Scientist: The target is a plasmid stabilization system protein: MLQPIFTGPARRDLGAIWKHIAADSAEAADRFVDEVDRRIHLLCAQPTQGERDHRVGGCRRVLIGRYLLFYEQAGRELRILRLYHSARRIEKMRLRPDDSP

The starting minibinder is: NELIEEIGKEGLKALKKVSKKNPNSLEFFKIRMNAEVRFEKIAKKHGKTEEDMEEVVIQFHDIAFEVAEKRLSEEEVLKKNEEFRKILKKYLQ

This is the structural model for those sequences.
């Protein structure tokens, strides 16, 4: 079973999404995070569930509510790369941690 | 000094909770985010801005990670919250 790891950009994305939802309800924001957690556990058991994203490296994506979660497998890790609103154009997003600062 | 006491109390509650959590878990994430929102609400009530709180919030998260990573005891958590209260005084007084 893979170990889930959030990248820096993915943690920032989740924080921004959490705050966005929490403006109306902190309880709803926590429930969204719980759903993200549940889906990540499923991916750690079967990492090939997500749709392959051929436009952006060798990563995969799954839909969680209105957000796409982008991830890749690296050895024994399931690396969460980004969370992005599903209506946004994804060709311009960066999926990996910025290796420069 | 009501501001520092109110945020300090919320800080201690959060630090006690995170001392028992895996720092990579989303439970740890939720505790930290909820604490941050509570700090900002208290600060706004006392006339402080998000800019005033920026460094305080950064240092609180650093303390929370240390508490969870080192699995600090209850007594050590109290000492860490005193460290946080000193940060509050430095930036908010």
């Amino acid at each position: 079973m893979l170990q889930p790891i959030f990248t820096g950009p993915a943690r920032r994305d989740l924080g921004a999404i959490w705050k966005h939802i929490a403006a109306d309800s902190a309880e709803a924001a926590d429930r969204f995070v719980d759903e993200v957690d549940r889906r990540i556990h499923l991916l750690c058991a079967q990492p090939t569930q997500g749709e392959r994203d051929h436009r952006v490296g060798g990563c995969r994506r799954v839909l969680i509510g209105r957000y796409l979660l982008f991830y890749e497998q690296a050895g024994r890790e399931l690396r969460i790369l980004r969370l992005y609103h599903s209506a946004r154009r994804i060709e311009k997003m960066r999926l990996r941690p910025d290796d420069s600062p | 000094n009501e501001l520092i006491e109110e945020i300090g109390k919320e800080g201690l509650k959060a630090l006690k909770k995170v001392s028992k959590k895996n720092p990579n878990s989303l439970e740890f994430f939720k505790i930290r985010m909820n604490a941050e929102v509570r700090f900002e609400k208290i600060a706004k009530k006392h006339g402080k801005t998000e800019e005033d709180m920026e460094e305080v919030v950064i240092q609180f998260h650093d303390i929370a990670f240390e508490v969870a990573e080192k699995r600090l005891s209850e007594e050590e958590v109290l000492k860490k919250n005193e460290e946080f209260r000193k940060i509050l005084k430095k930036y908010l007084q």

All structures and binding outcomes here come from computation, not experiment.

The first design makes the binder substitution E27D. What happens?

Colleague: E27, in helix 2, has no lasting contact with the target, and computed binding stays about level. D27 makes none either, so shortening this acid seems to matter little. The starting design remains our reference, the best so far.

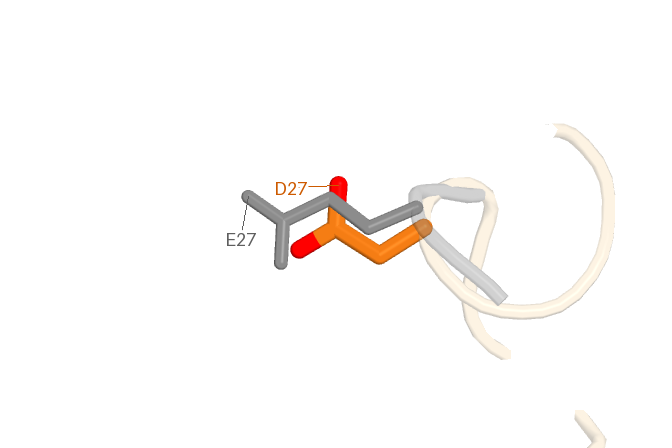
E27D, with the old side chain gray and the new one orange; target residues, blue in these close-ups, are too distant to appear here. These views use one predicted model apiece and draw its polar contacts as dashes; the text follows the consensus of the predictions, so the two can differ.

Scientist: What about K9E, in helix 1?

Colleague: K9 doesn't engage the target. Reversing its charge gives a predicted gain, and this design becomes the reference. E9 also lacks a steady partner on the target, so contacts don't explain the gain.

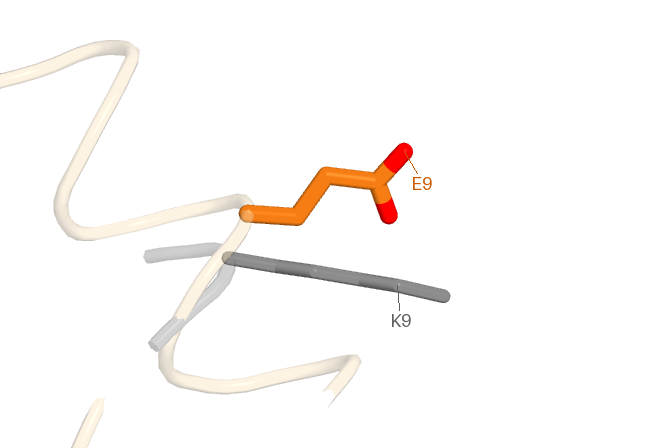
K9E, with no target residue near enough to show.

Scientist: And adding E6L to that?

Colleague: The binder's E6 is another helix 1 residue outside the interface. Computed binding goes up, so the reference now carries E6L and K9E. L6 forms no stable target contact. Leucine may suit the binder's own helix, but that is a guess.

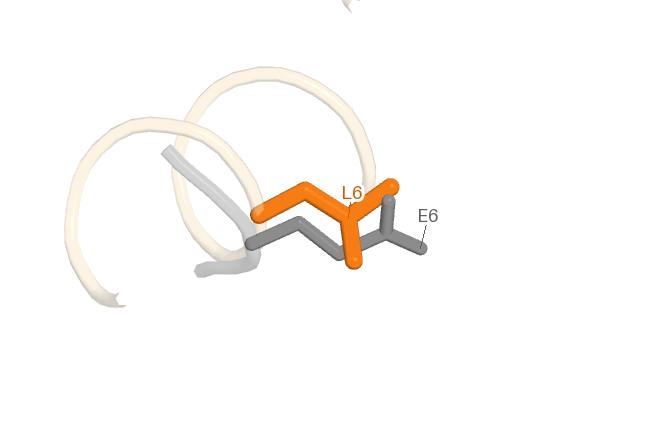
E6L, with no target residue in drawing range.

Scientist: How does L26V fare?

Colleague: L26, in helix 2, rests against the target's F6, V33 and D37. Valine brings a predicted loss and isn't kept. It still meets V33 and D37 but misses F6. The binder's K30 also loses target V33, and its N34 loses a hydrogen bond to target D30. The shorter side chain probably seats the helix less well.

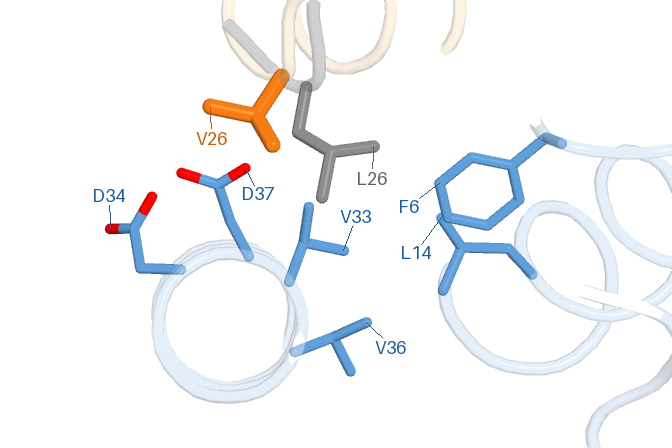
L26V beside target F6, L14, V33, D34, V36 and D37.

Scientist: What does M33K do?

Colleague: M33, further along helix 2, lies against the target's W18 and K19. Computed binding goes down sharply, so methionine stays. The variant can't be placed reliably on the target, but a charge probably suits this largely nonpolar contact poorly.

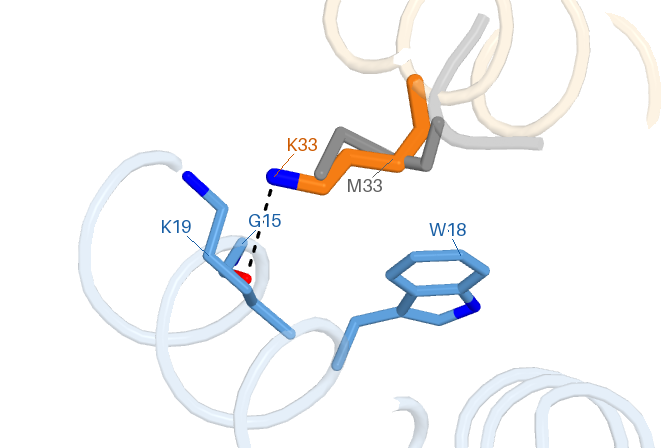
M33K with target G15, W18 and K19.

Scientist: Back at binder position 26, what about L26W?

Colleague: This replaces the leucine touching target F6, V33 and D37 with a much bigger residue. The predicted loss is large, and no dependable bound arrangement emerges. Taken with valine, that suggests a site sized for leucine, which the reference retains.

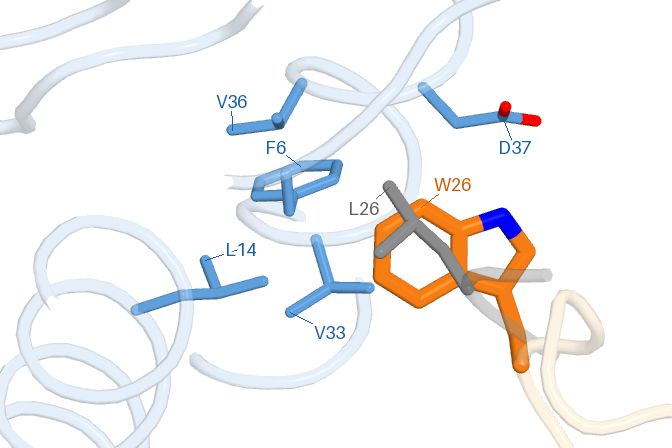
L26W among target F6, L14, V33, V36 and D37.

Scientist: And the charge reversal E36K?

Colleague: The binder's E36, in helix 2, forms a salt bridge with target K19. The substitution is computed to be highly unfavorable and is dropped. K36 puts a positive charge near K19, and the binder's M33 loses its contact with that lysine. Repulsion probably adds to the cost of the missing bridge.

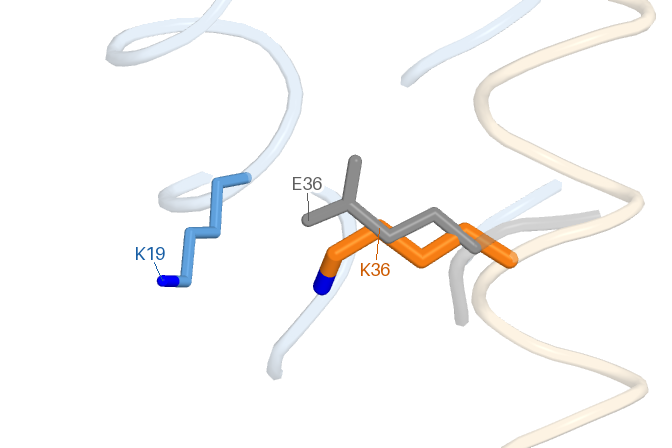
E36K next to target K19.

Scientist: What happens with F29K?

Colleague: F29, also in helix 2, nestles among the target's L14, G15, W18 and V33. Lysine gives a large predicted loss, leaving the reference unchanged. The binder's placement becomes uncertain, plausibly because a flexible, charged chain can't cover that hydrophobic patch as a ring does.

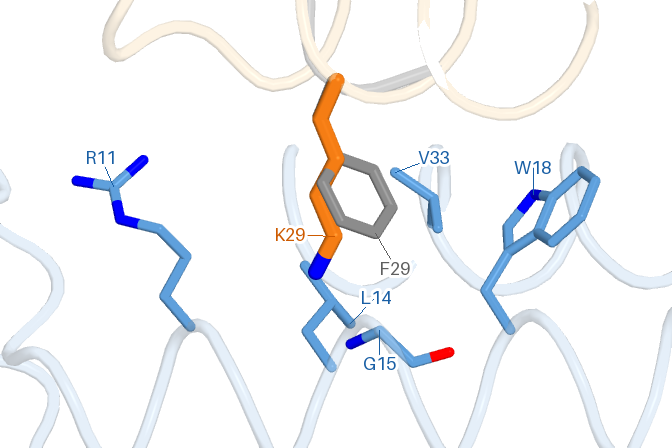
F29K laid onto the earlier design's pose, with target R11, L14, G15, W18 and V33.

Scientist: How about E36I?

Colleague: Here the glutamate paired with target K19 becomes nonpolar. Computed binding goes down steeply, so E36 stays. I36 finds no steady target partner. Since it introduces no like charge, losing the salt bridge appears costly in itself.

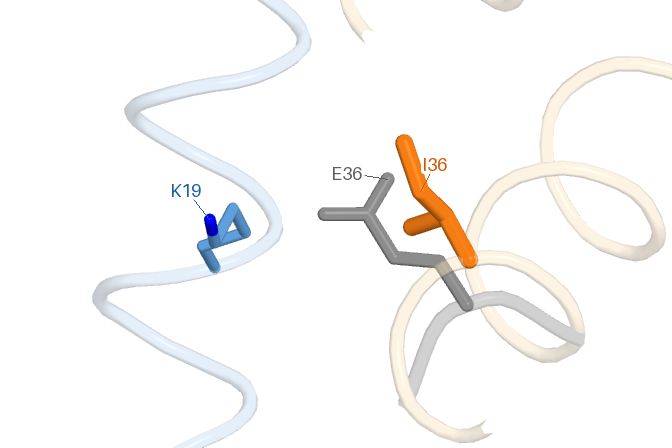
E36I with target K19.

Scientist: And F29Q?

Colleague: A neutral amide replaces the ring that meets target L14, G15, W18 and V33. It is computed to be strongly unfavorable and is set aside. No trustworthy complex is predicted. Lysine's charge therefore seems not to be the whole problem, as the patch probably needs nonpolar surface.

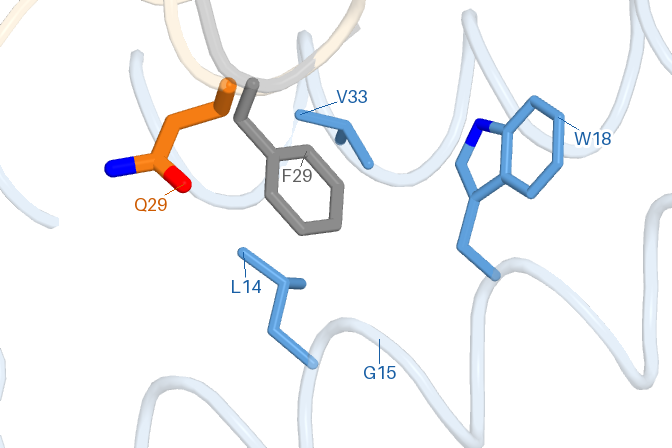
F29Q amid target L14, G15, W18 and V33.

Scientist: What does P23L do?

Colleague: P23, in the binder's loop before helix 2, only grazes target R11. The result is a large predicted loss, so proline is retained. The variant has no clear bound position, and so faint a contact hardly explains that. Proline's rigid backbone may help set up the helix.

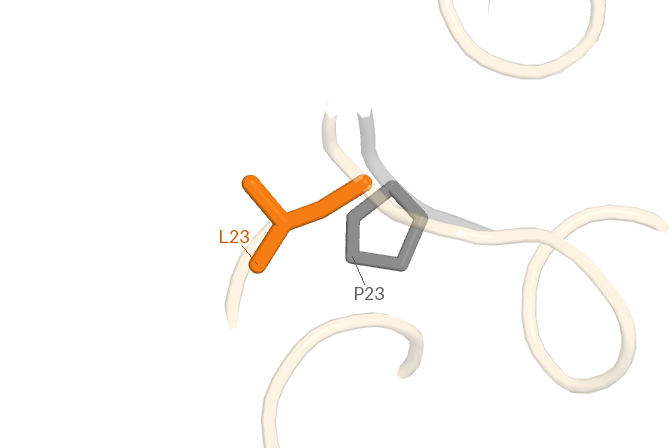
P23L, with no target residue close enough to draw.

Scientist: What about N34M?

Colleague: N34, in the binder's helix 2, touches target W18 and hydrogen-bonds to target D30. Computed binding goes down a long way, and the reference stands. The new contacts can't be read with confidence, but methionine's side chain can't donate that hydrogen bond, which is a likely cause.

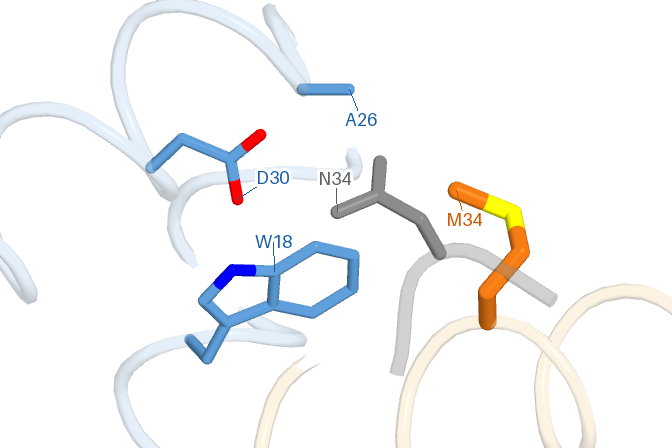
N34M near target W18, A26 and D30.

Scientist: How does V37H fare?

Colleague: V37, in helix 2, leans on target W18. Histidine gives a large predicted gain and joins E6L and K9E in the reference. H37 keeps the W18 contact and also reaches target A22, so its longer, flat side chain probably covers more of this surface.

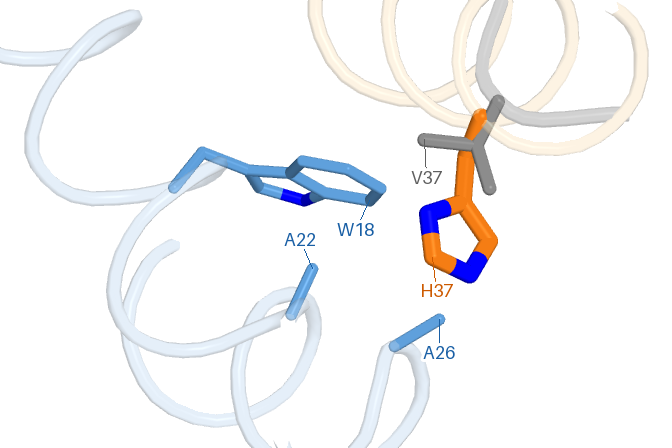
V37H with target W18, A22 and A26.

Scientist: And K30R, on that background?

Colleague: The binder's K30, in helix 2, runs along target D30 and V33 and forms a salt bridge with D34. The predicted loss is large, so lysine stays. Arginine keeps the D30 contact and the bridge but loses V33, while the binder's L26 picks up target V36. Charge alone seems insufficient, and lysine's fit against V33 may matter too.

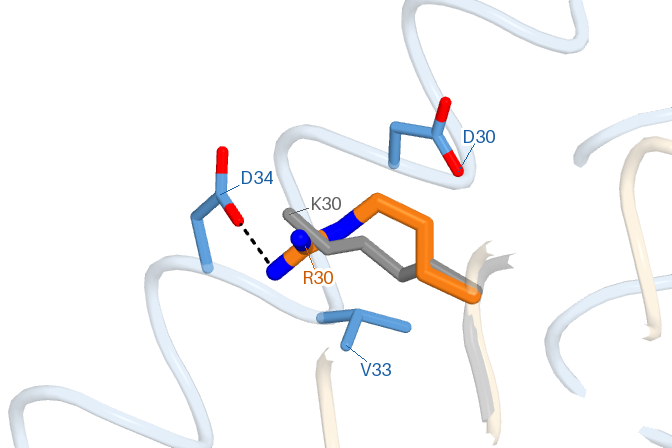
K30R beside target D30, V33 and D34.

Scientist: What comes of F29R?

Colleague: F29 still sits against target L14, G15, W18 and V33. Arginine is computed to be very unfavorable and isn't adopted. It yields no reliable placement. Its charged end is flat, but is presumably too polar to stand in for a phenyl ring.

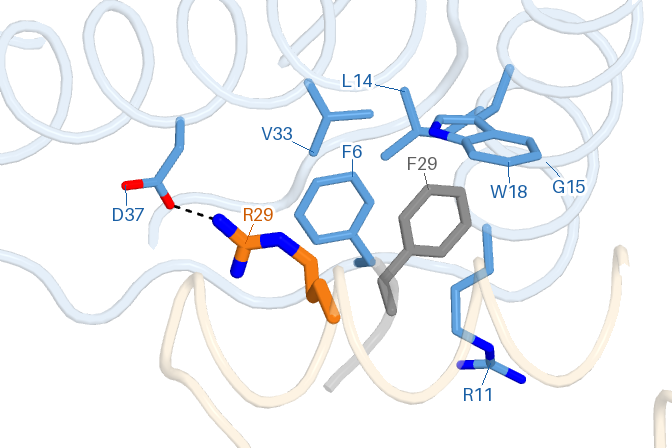
F29R with target F6, R11, L14, G15, W18, V33 and D37.

Scientist: What does M33K do with H37 present?

Colleague: In this reference, M33 touches target G15, W18 and K19. Computed binding again goes down sharply, and methionine is kept. K33 holds on to W18 alone. Target K19 gains a salt bridge with the binder's E50 but loses the one with E36. That exchange apparently can't make up for methionine's nonpolar fit.

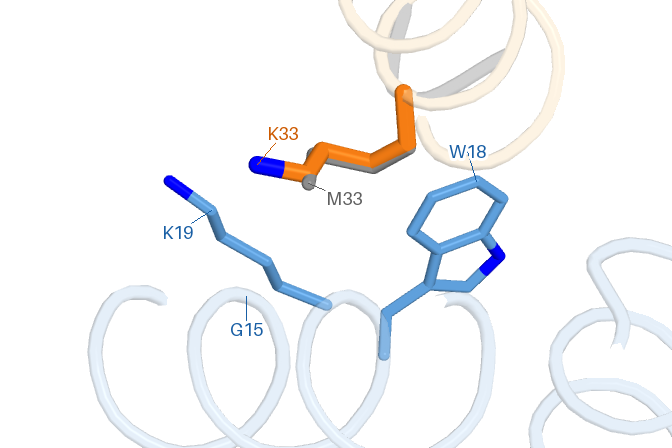
M33K alongside target G15, W18 and K19.

Scientist: And F29K in this reference?

Colleague: It removes the same ring from target L14, G15, W18 and V33, and again brings a large predicted loss, so F29 stays. The bound arrangement is uncertain. H37 doesn't appear to compensate for stripping the hydrophobic patch of its partner.

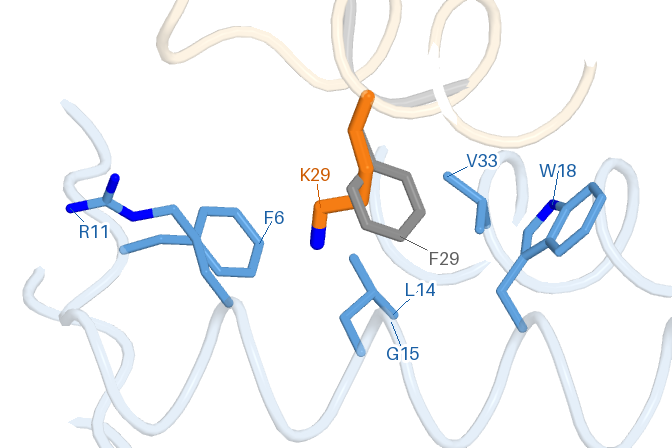
F29K superimposed on the earlier design's pose, with target F6, R11, L14, G15, W18 and V33.

Scientist: Which design comes out best overall?

Colleague: The one carrying E6L, K9E and V37H, with a confidently modelled interface and a large predicted gain over the start: NELIELIGEEGLKALKKVSKKNPNSLEFFKIRMNAEHRFEKIAKKHGKTEEDMEEVVIQFHDIAFEVAEKRLSEEEVLKKNEEFRKILKKYLQ

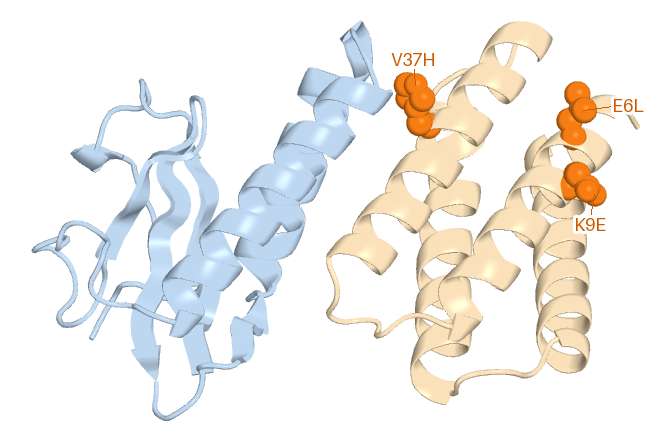
The final complex, with the target pale blue, the binder pale orange and the side chains changed by E6L, K9E and V37H as orange spheres.

Scientist: So what does this target want from a binder?

Colleague: The predictions favor a helix with closely fitted nonpolar side chains: L26 against target F6, V33 and D37, F29 on the patch formed by L14, G15, W18 and V33, and M33 across G15, W18 and K19. Histidine at binder position 37 extends that coverage from target W18 to A22.

Around these, they favor specific polar partners: the binder's K30 for target D34, its N34 for target D30, and its E36 for target K19. They also favor keeping the binder's loop proline, P23, and using L6 and E9 in helix 1, though contacts don't account for those preferences.

They argue against polar or charged residues at binder position 29, lysine at 33, and giving up the hydrogen bond at 34 or the acid at 36. Shape seems to count as well: valine or tryptophan at 26 and arginine at 30 keep the broad chemistry, yet all lower computed binding.